How does an antibody grip a surface that is part acid, part grease? This site on a tail assembly chaperone protein sets a loop of aspartates and glycines among helices bearing glutamates and hydrophobic side chains. Covering a carboxylate strips away its water, so a binder must offer polar partners while also fitting the nonpolar surface next door.

Every structure and binding outcome here is computed, with no measurement behind it.

The target: MKKTYAVKPKTEIELQFEDGKSINITFGAAAIQHLITDFDGGLSEALESEYTELCARIIYSGSVEHEPEMSFDKAKQIVSNLDLETLTSIIEDFTDSLGKEKKAEIKELQKKSMMEFVTKKSI

The starting antibody Fv: VH: QVQLKESGPGLVAPSQSLSITCTVSGFSLTEYGVHWVRQPPGKGLEWLGVISPTGKAYYNSALMSRLSINRDNSKSQVFLKLNSLQTDDTAIYYCARRKPGKFPALAYWGQGTLVTVSA VL: DIQMTQSPASLSASVGETVTITCRASENIIGILAWYQHKQGKSPQLLVYNTNNLAEGVPSRFSGSGSGTQFSLKINSLQPEDFGSYYCQHGFISPFTFGGGTKLEIK

Structure prediction before any mutation:
């Protein structure tokens, strides 16, 4: 029996800084595995992280293939300088990389996390 | 060392509720979650749920209307409750913990406790 | 929910043979799959995590492989202590379902 696999291109993004340095991020199997390895609730629990922490975890995990010097603390520092639009764009690129069959469920978790962040900011 | 031990009622009547306690040692419930798994006689392993270090619980979809998992961190105890028991809830019930940094990897298991649901 | 289909349901083999047990996920689980051994009267024992990493103390005659939705556990040079039941489990997204199991009997 012939086996056929649908292969999608990995999502790649570049974070470019004012000093000309850049960080390359790839959202593939390695990034997803790295992200959820310590969560007892798996991907569901990881996606329920506080919004800025979620973005930092995504940057950190997406760096695993190309950025050996990246750390969670450094990712948090990067995120502390990002506006809401950029935070949301990075998170959306990650969730879109997870495939169509889980996209609706994941988008609801993302929306909940974003709304909690926005709500805390307005209070 | 990491240890988990289940304590349950043994025999329970149908329509009643099951309560099982998992007592842990060698780690804090704020560091690692505790998973629940059962095995009915002659059948395979069935994942029931997990309570995470944050206290949030995730459940087997088929059982979530009857199942709750709670904890008491100060007593190092996790509680499984299953309501509206039927005879097919008869099983050995286990609590388990993952290997650090490896999921899924339930490396630490209790000895299990048999619960029989019979009139 | 992600369904885990395990085959065969039962298997008989002689000491010294090589056996392979398979597990198919209904969706891509990104290699987040574990294998367990469960002998009657004992607690389950972790054999393999993340598809192909042996747990501590597990003999090298065990190996895991696979990707996407297709996974295998291979036991080389089968020993008498290897009889029992084997289960796969994914850890990608809740619920973290097990396969139906494979009962391995030694001839």
């Amino acid at each position: 029996m012939k086996k056929t696999y649908a292969v999608k291109p990995k999502t790649e993004i570049e974070l470019q800084f004012e000093d000309g340095k850049s960080i390359n991020i790839t959202f593939g199997a390695a990034a997803i595995q790295h992200l959820i390895t310590d969560f007892d609730g798996g991907l569901s629990e990881a996606l329920e992280s506080e919004y800025t922490e979620l973005c930092a975890r995504i940057i950190y995990s997406g760096s695993v293939e190309h950025e050996p010097e990246m750390s969670f603390d450094k990712a948090k520092q990067i995120v502390s300088n990002l506006d809401l639009e950029t935070l949301t764009s990075i998170i959306e690129d990650f969730t879109d990389s997870l495939g169509k069959e889980k996209k609706a469920e994941i988008k609801e978790l993302q929306k909940k996390s974003m709304m909690e962040f926005v709500t805390k900011k307005s209070i | 060392q990491v240890q988990l031990k289940e304590s349950g009622p043994g025999l329970v009547a149908p329509s009643q509720s099951l309560s099982i306690t998992c007592t842990v040692s060698g780690f804090s419930l704020t560091e690692y979650g505790v998973h629940w798994v059962r095995q009915p006689p002659g059948k395979g392993l069935e994942w029931l749920g997990v309570i995470s270090p944050t206290g949030k619980a995730y459940y087997n979809s088929a059982l979530m209307s009857r199942l709750s998992i709670n904890r008491d961190n100060s007593k190092s105890q996790v509680f499984l409750k299953l309501n509206s028991l039927q005879t097919d809830d008869t099983a050995i019930y286990y609590c388990a913990r993952r290997k650090p940094g490896k999921f899924p990897a339930l490396a630490y298991w209790g000895q299990g406790t048999l619960v029989t649901v019979s009139a | 929910d992600i369904q885990m289909t395990q085959s065969p349901a039962s298997l008989s083999a002689s000491v010294g043979e090589t056996v392979t047990i398979t597990c198919r996920a209904s969706e891509n689980i990104i290699g987040i799959l574990a294998w367990y051994q469960h002998k009657q009267g004992k607690s389950p024992q972790l054999l393999v995590y993340n598809t192909n990493n042996l747990a501590e103390g597990v003999p090298s005659r065990f190996s895991g492989s696979g990707s996407g939705t297709q996974f295998s556990l291979k036991i080389n040079s089968l020993q008498p202590e290897d009889f029992g039941s084997y289960y796969c489990q994914h850890g990608f997204i809740s619920p973290f379902t097990f396969g139906g199991g494979t009962k391995l009997e030694i001839k």

Binder residues are marked HC (heavy chain) or LC (light chain), and unmarked residues belong to the target. Numbering runs sequentially along each chain.

In the starting model, the heavy chain surrounds target Asp40. HC His35 and the HC Gly33 backbone hydrogen-bond to it, and HC Arg98 adds a salt bridge. The light chain covers target Ala29, Ile32, Ile36 and Leu43.

After HC Val50→Ala and HC Tyr58→Thr, the binder likely binds far more loosely. In CDR-H2, the valine rests against Asp40, while the tyrosine covers Gly41 and Glu45 and hydrogen-bonds to Glu48. Both replacements seem too short to keep a lasting contact. The starting design remains the running best.

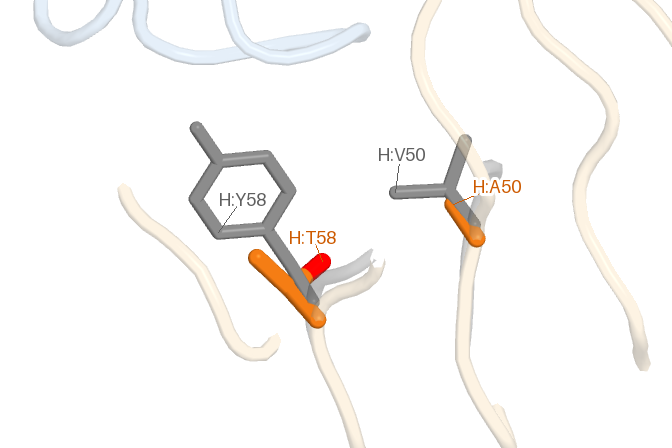
HC Tyr58→Thr and HC Val50→Ala with the old binder laid onto the new pose, old side chains gray and new ones orange; target residues, blue in close-ups, are too distant to draw here. The close-ups each come from a single predicted structure, whose polar contacts are dashed; the text goes by what most predictions agree on, which may be fewer bonds.

Following HC Gly33→Pro and LC Glu27→Pro, the complex is predicted to be much less stable. The original residues bond to Asp40 and Lys102, respectively. This design cannot be placed reliably on the target, so we can only infer a cause: proline has neither a backbone NH to donate nor a charge.

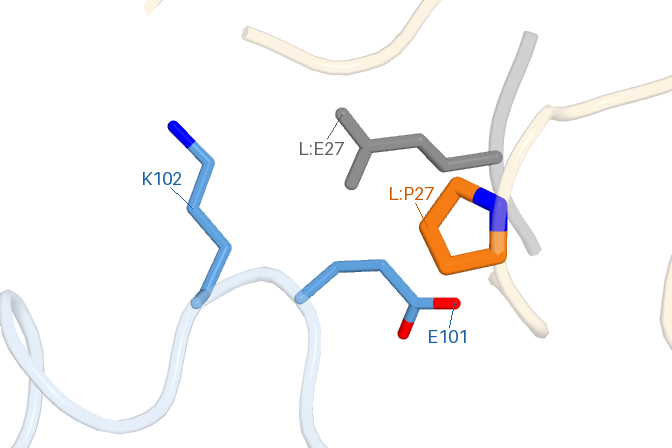
LC Glu27→Pro with target Glu101 and Lys102.

It seems that LC Glu27→Arg and LC Ile32→Phe together are unfavorable to predicted binding. In CDR-L1, arginine trades the Lys102 salt bridge for one with Glu101 and bonds to the Leu98 backbone. Phenylalanine keeps Gln33 and Ile36 and adds target Ile32. These plausible contacts do not explain the setback.

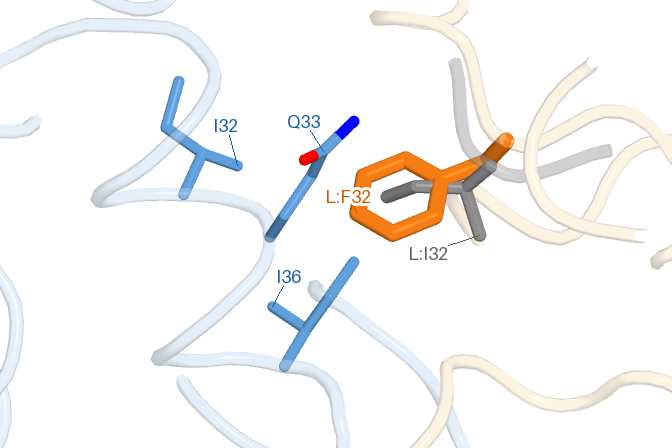
LC Ile32→Phe with target Ile32, Gln33 and Ile36.

If HC Tyr58→Val and LC Phe96→Gln were made, binding would be expected to suffer. Valine loses the tyrosine's contacts. In CDR-L3, glutamine hydrogen-bonds to the Asp40 backbone but gives up packing on Gly41 and Gly42. Glycines leave their backbone exposed, which probably suits a flat ring.

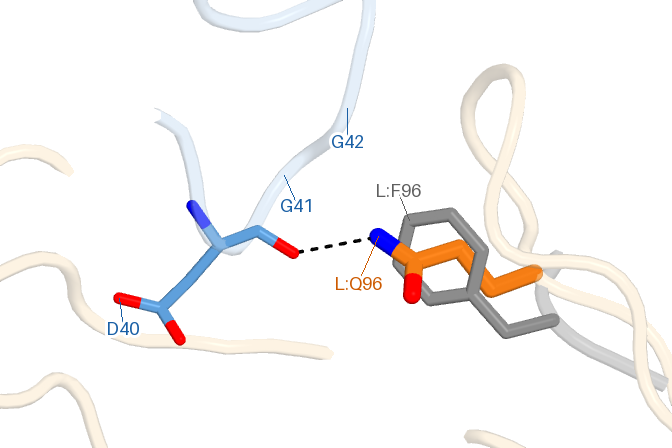
LC Phe96→Gln with target Asp40, Gly41 and Gly42.

The prediction for HC Lys56→Ser with LC Ile30→Phe is higher affinity. Serine gives up a salt bridge to Glu48. Phenylalanine keeps the isoleucine's contacts with target Ala29, Ile32 and Gln33 and extends to Leu98. Covering more hydrophobic surface may outweigh an exposed charge pair, though neither change is tested alone. This design becomes the running best.

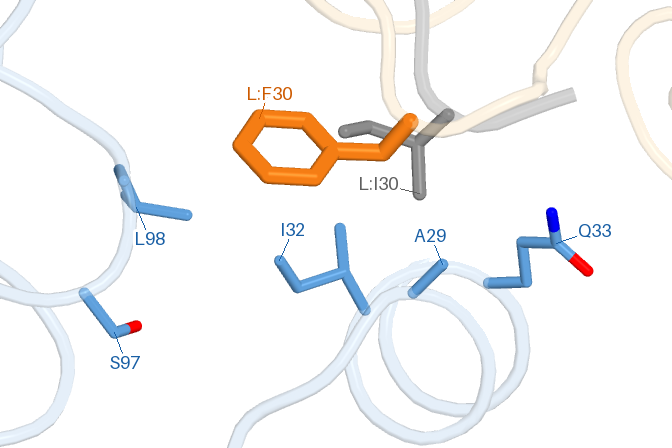
LC Ile30→Phe with target Ala29, Ile32, Gln33 and Leu98.

After HC Ser52→Tyr and LC Glu27→Asn, the binder is predicted to hold far more loosely. The small serine hydrogen-bonds to Glu45, and the glutamate pairs with Lys102. No trustworthy arrangement emerges for their replacements, so crowding and lost charge are only possible explanations.

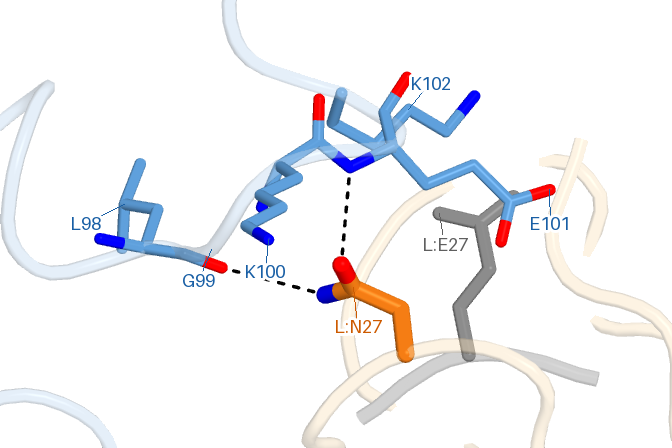
LC Glu27→Asn with the target stretch from Leu98 to Lys102.

Following HC Gly33→Arg and HC Ser52→Arg, the modelled complex is much less stable. Positive charges look like natural partners for Asp40 and Glu45, but the small originals already bond to those acids, and there may be no room for arginines. How this design would sit is uncertain.

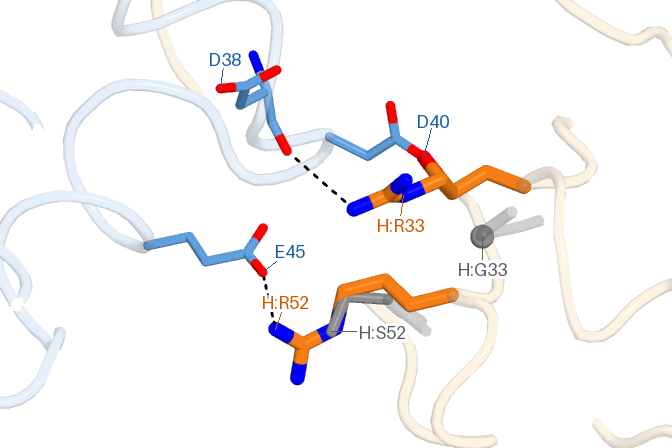
HC Gly33→Arg and HC Ser52→Arg with target Asp38, Asp40 and Glu45.

Placed in the running best, HC Val50→Lys and HC Ser52→Asn appear strongly unfavorable to computed binding. The model finds no convincing fit. Lysine may be too long for the valine's spot against Asp40, and asparagine may not reproduce the serine's bond to Glu45.

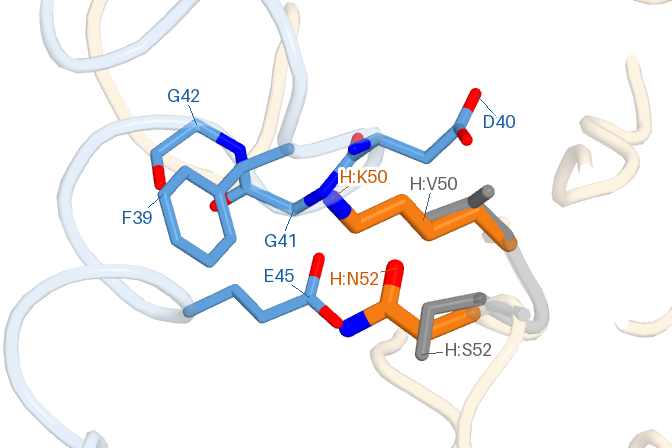
HC Ser52→Asn and HC Val50→Lys, laid onto the earlier design's pose, with target Phe39 through Gly42 and Glu45.

Making HC Gly33→Tyr and HC Tyr58→Arg would be expected to compromise binding severely. The new tyrosine touches Asp40, Gly41 and Glu45, but the backbone bond to Asp40 disappears. HC Pro53 and HC Phe103 also leave Asp40, and HC Ser52 lets go of Glu45. Arginine pairs with Glu48 but uncovers Gly41 and Glu45. The new contacts apparently cost the fit around them.

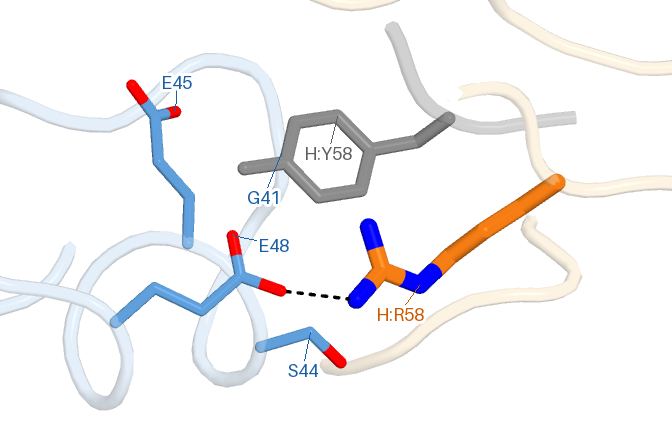
HC Tyr58→Arg with target Gly41, Ser44, Glu45 and Glu48.

For HC Tyr58→Arg with LC Phe96→Asn, the prediction is sharply reduced affinity. Arginine again pairs with Glu48, and asparagine bonds to the Asp40 backbone. Both rings are gone from the target's glycines, however, and HC Pro53 and HC Arg98 stop packing against Asp40. Polar links seem a poor substitute for that cover.

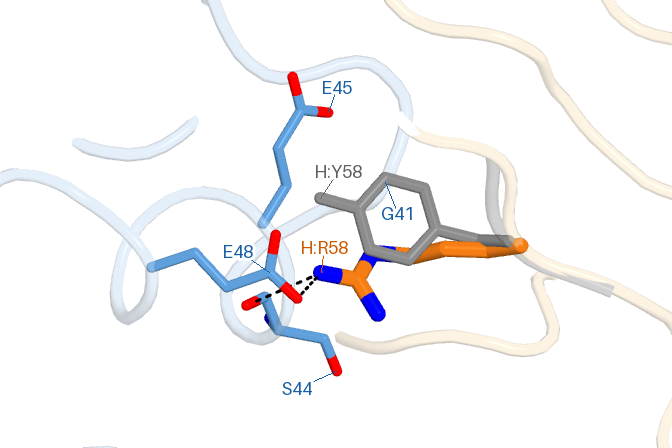
HC Tyr58→Arg beside target Gly41, Ser44, Glu45 and Glu48.

After HC Tyr58→Phe and LC Ser94→Thr, the binder is predicted to bind tighter. Phenylalanine keeps the ring against Gly41, Ser44, Glu45 and Glu48. The hydroxyl's bond to Glu48 goes, but HC Ser56 now supplies one. Threonine retains a backbone bond to Ser44, adds another hydrogen bond to it, and nestles against Gly41 and Ser44. Either change could be responsible, and both join the running best.

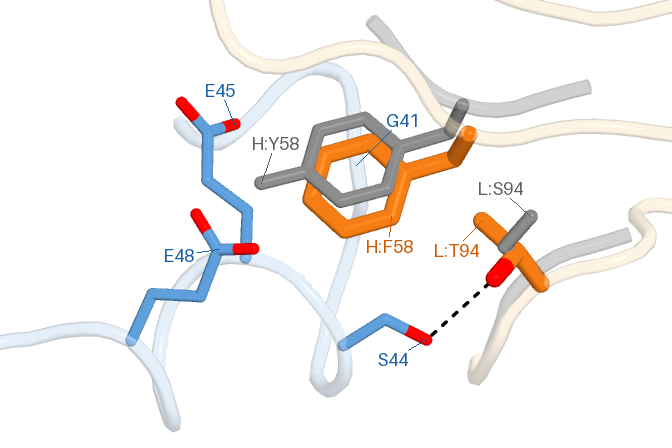
HC Tyr58→Phe and LC Ser94→Thr with target Gly41, Ser44, Glu45 and Glu48.

Following HC Pro104→Leu and LC Ile32→Val, the computed complex is about equally stable. The CDR-H3 proline only grazes Thr37, whereas leucine reaches Ile36. Valine keeps Ile36 but loses Gln33. The effects may cancel or both be small, and neither change is kept.

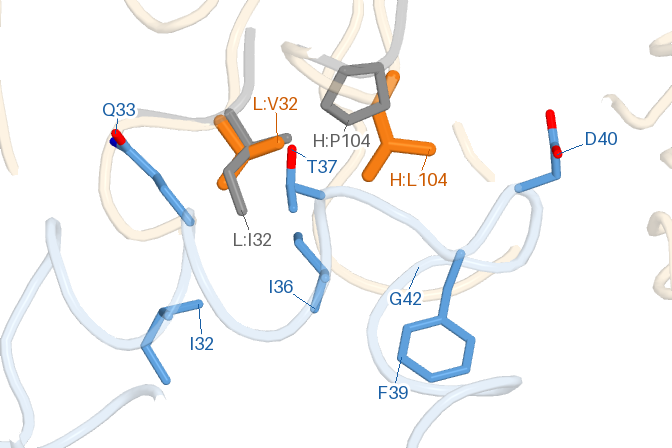
LC Ile32→Val and HC Pro104→Leu with target residues including Gln33, Ile36 and Thr37.

It seems that HC Pro53→Ser with HC Pro104→Leu matters little to predicted binding. Both new side chains merely brush Asp40. The HC His35 bond to Asp40 and the LC Glu27 salt bridge drop out, while HC Thr54 gains a bond to Glu45 that may partly compensate. The running best stands.

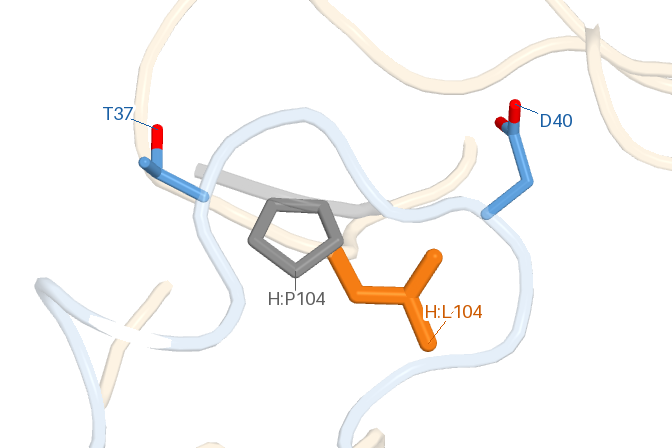
HC Pro104→Leu with target Thr37 and Asp40.

If HC Phe58→Tyr and LC Phe30→Ile were made, modelled binding would probably weaken. Both restore starting residues. Tyrosine regains its bond to Glu48 as HC Ser56 loses its own, and isoleucine falls short of Leu98. This suggests that at least one of the phenylalanines earns its place, and both stay.

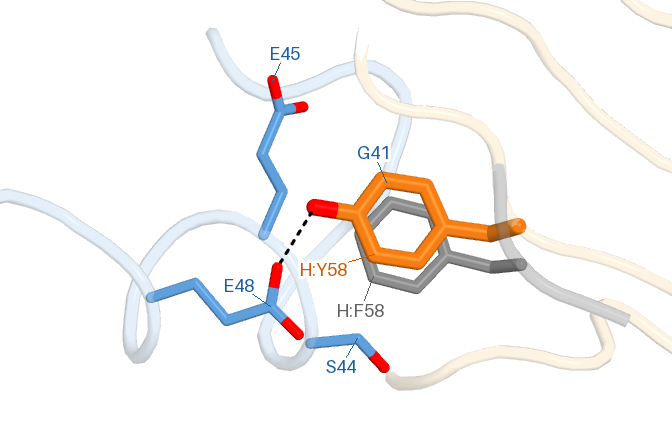
HC Phe58→Tyr with target Gly41, Ser44, Glu45 and Glu48.

The computed verdict on LC Thr94→Phe with LC Phe96→Leu is a large loss of affinity. The new phenylalanine lacks threonine's side-chain bond to Ser44, and leucine loses the old ring's hold on Asp40, Gly41 and Gly42. HC Gly33, HC His35 and HC Val50 all lose Asp40 too, suggesting that CDR-L3 helps seat the loop against the heavy chain.

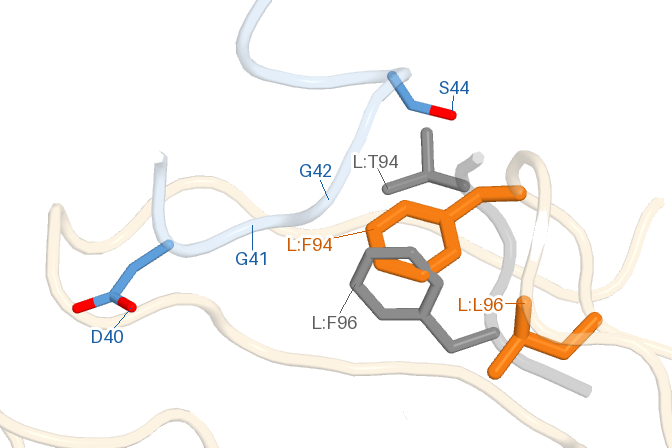
LC Thr94→Phe and LC Phe96→Leu with target Asp40, Gly41, Gly42 and Ser44.

After HC Pro104→Leu and LC Gly91→Leu, the binder is expected to bind much as before. HC Leu104 meets Ile36, while LC Leu91, like the glycine, only skims Ile36 and Gly42. Elsewhere, gains such as a salt bridge from HC Lys102 to Asp38 may offset losses such as the HC His35 bond to Asp40. Neither change is carried forward.

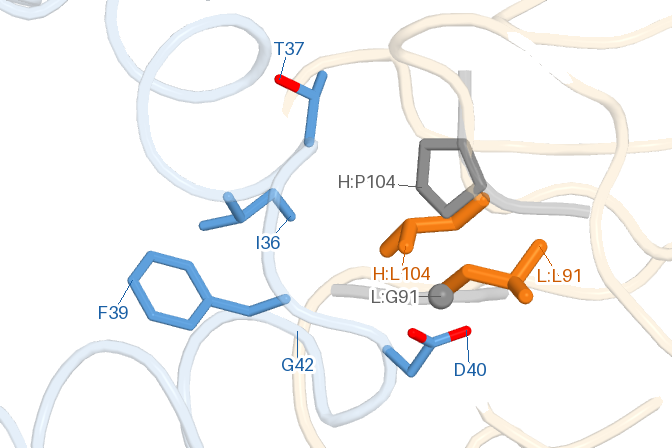
HC Pro104→Leu and LC Gly91→Leu with target residues including Ile36, Thr37 and Gly42.

Following HC Gly101→Arg and HC Pro104→Leu, predicted stability is about the same. The glycine sits at the fringe of Thr37 and Asp38, and arginine finds no lasting partner there. Leucine now leans on Asp40, to no evident benefit. The running best is unchanged.

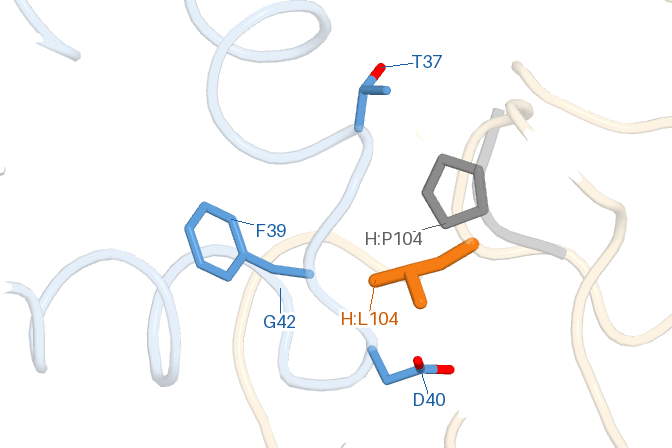
HC Pro104→Leu with target Thr37, Phe39, Asp40 and Gly42.

The best design overall carries HC Lys56→Ser, HC Tyr58→Phe, LC Ile30→Phe and LC Ser94→Thr. It is predicted to bind better than the start, with a confidently modelled interface.

Its sequence: VH: QVQLKESGPGLVAPSQSLSITCTVSGFSLTEYGVHWVRQPPGKGLEWLGVISPTGSAFYNSALMSRLSINRDNSKSQVFLKLNSLQTDDTAIYYCARRKPGKFPALAYWGQGTLVTVSA VL: DIQMTQSPASLSASVGETVTITCRASENIFGILAWYQHKQGKSPQLLVYNTNNLAEGVPSRFSGSGSGTQFSLKINSLQPEDFGSYYCQHGFITPFTFGGGTKLEIK

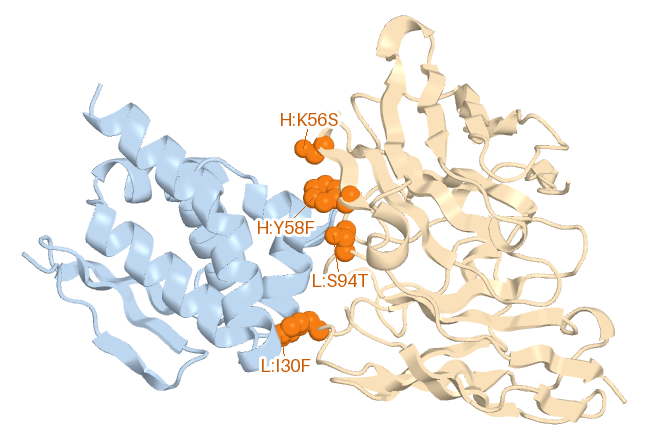
The final complex, with the target pale blue, the binder pale orange and side chains that differ from the start as orange spheres.

So what does this target want? The predictions favor a close-fitting pocket for Asp40, with HC His35 and HC Arg98 as polar partners and compact residues at HC Gly33, HC Val50 and nearby HC Ser52. They favor rings over the loop's glycines at HC Phe58 and LC Phe96, and small hydroxyl side chains at LC Thr94 and HC Ser56 for Ser44 and Glu48. On the helices, LC Phe30, LC Ile32, LC Phe92 and LC Ile93 supply hydrophobic cover, while acidic LC Glu27 pairs with target Lys102.

Because the changes come in pairs, these single-position preferences are inferences. Still, the predictions argue against crowding the Asp40 pocket, even with a complementary charge, and against trading the rings over the glycines for smaller or polar side chains. Extra bulk at HC Gly101, HC Pro104 or LC Gly91 appears tolerated but brings no predicted gain.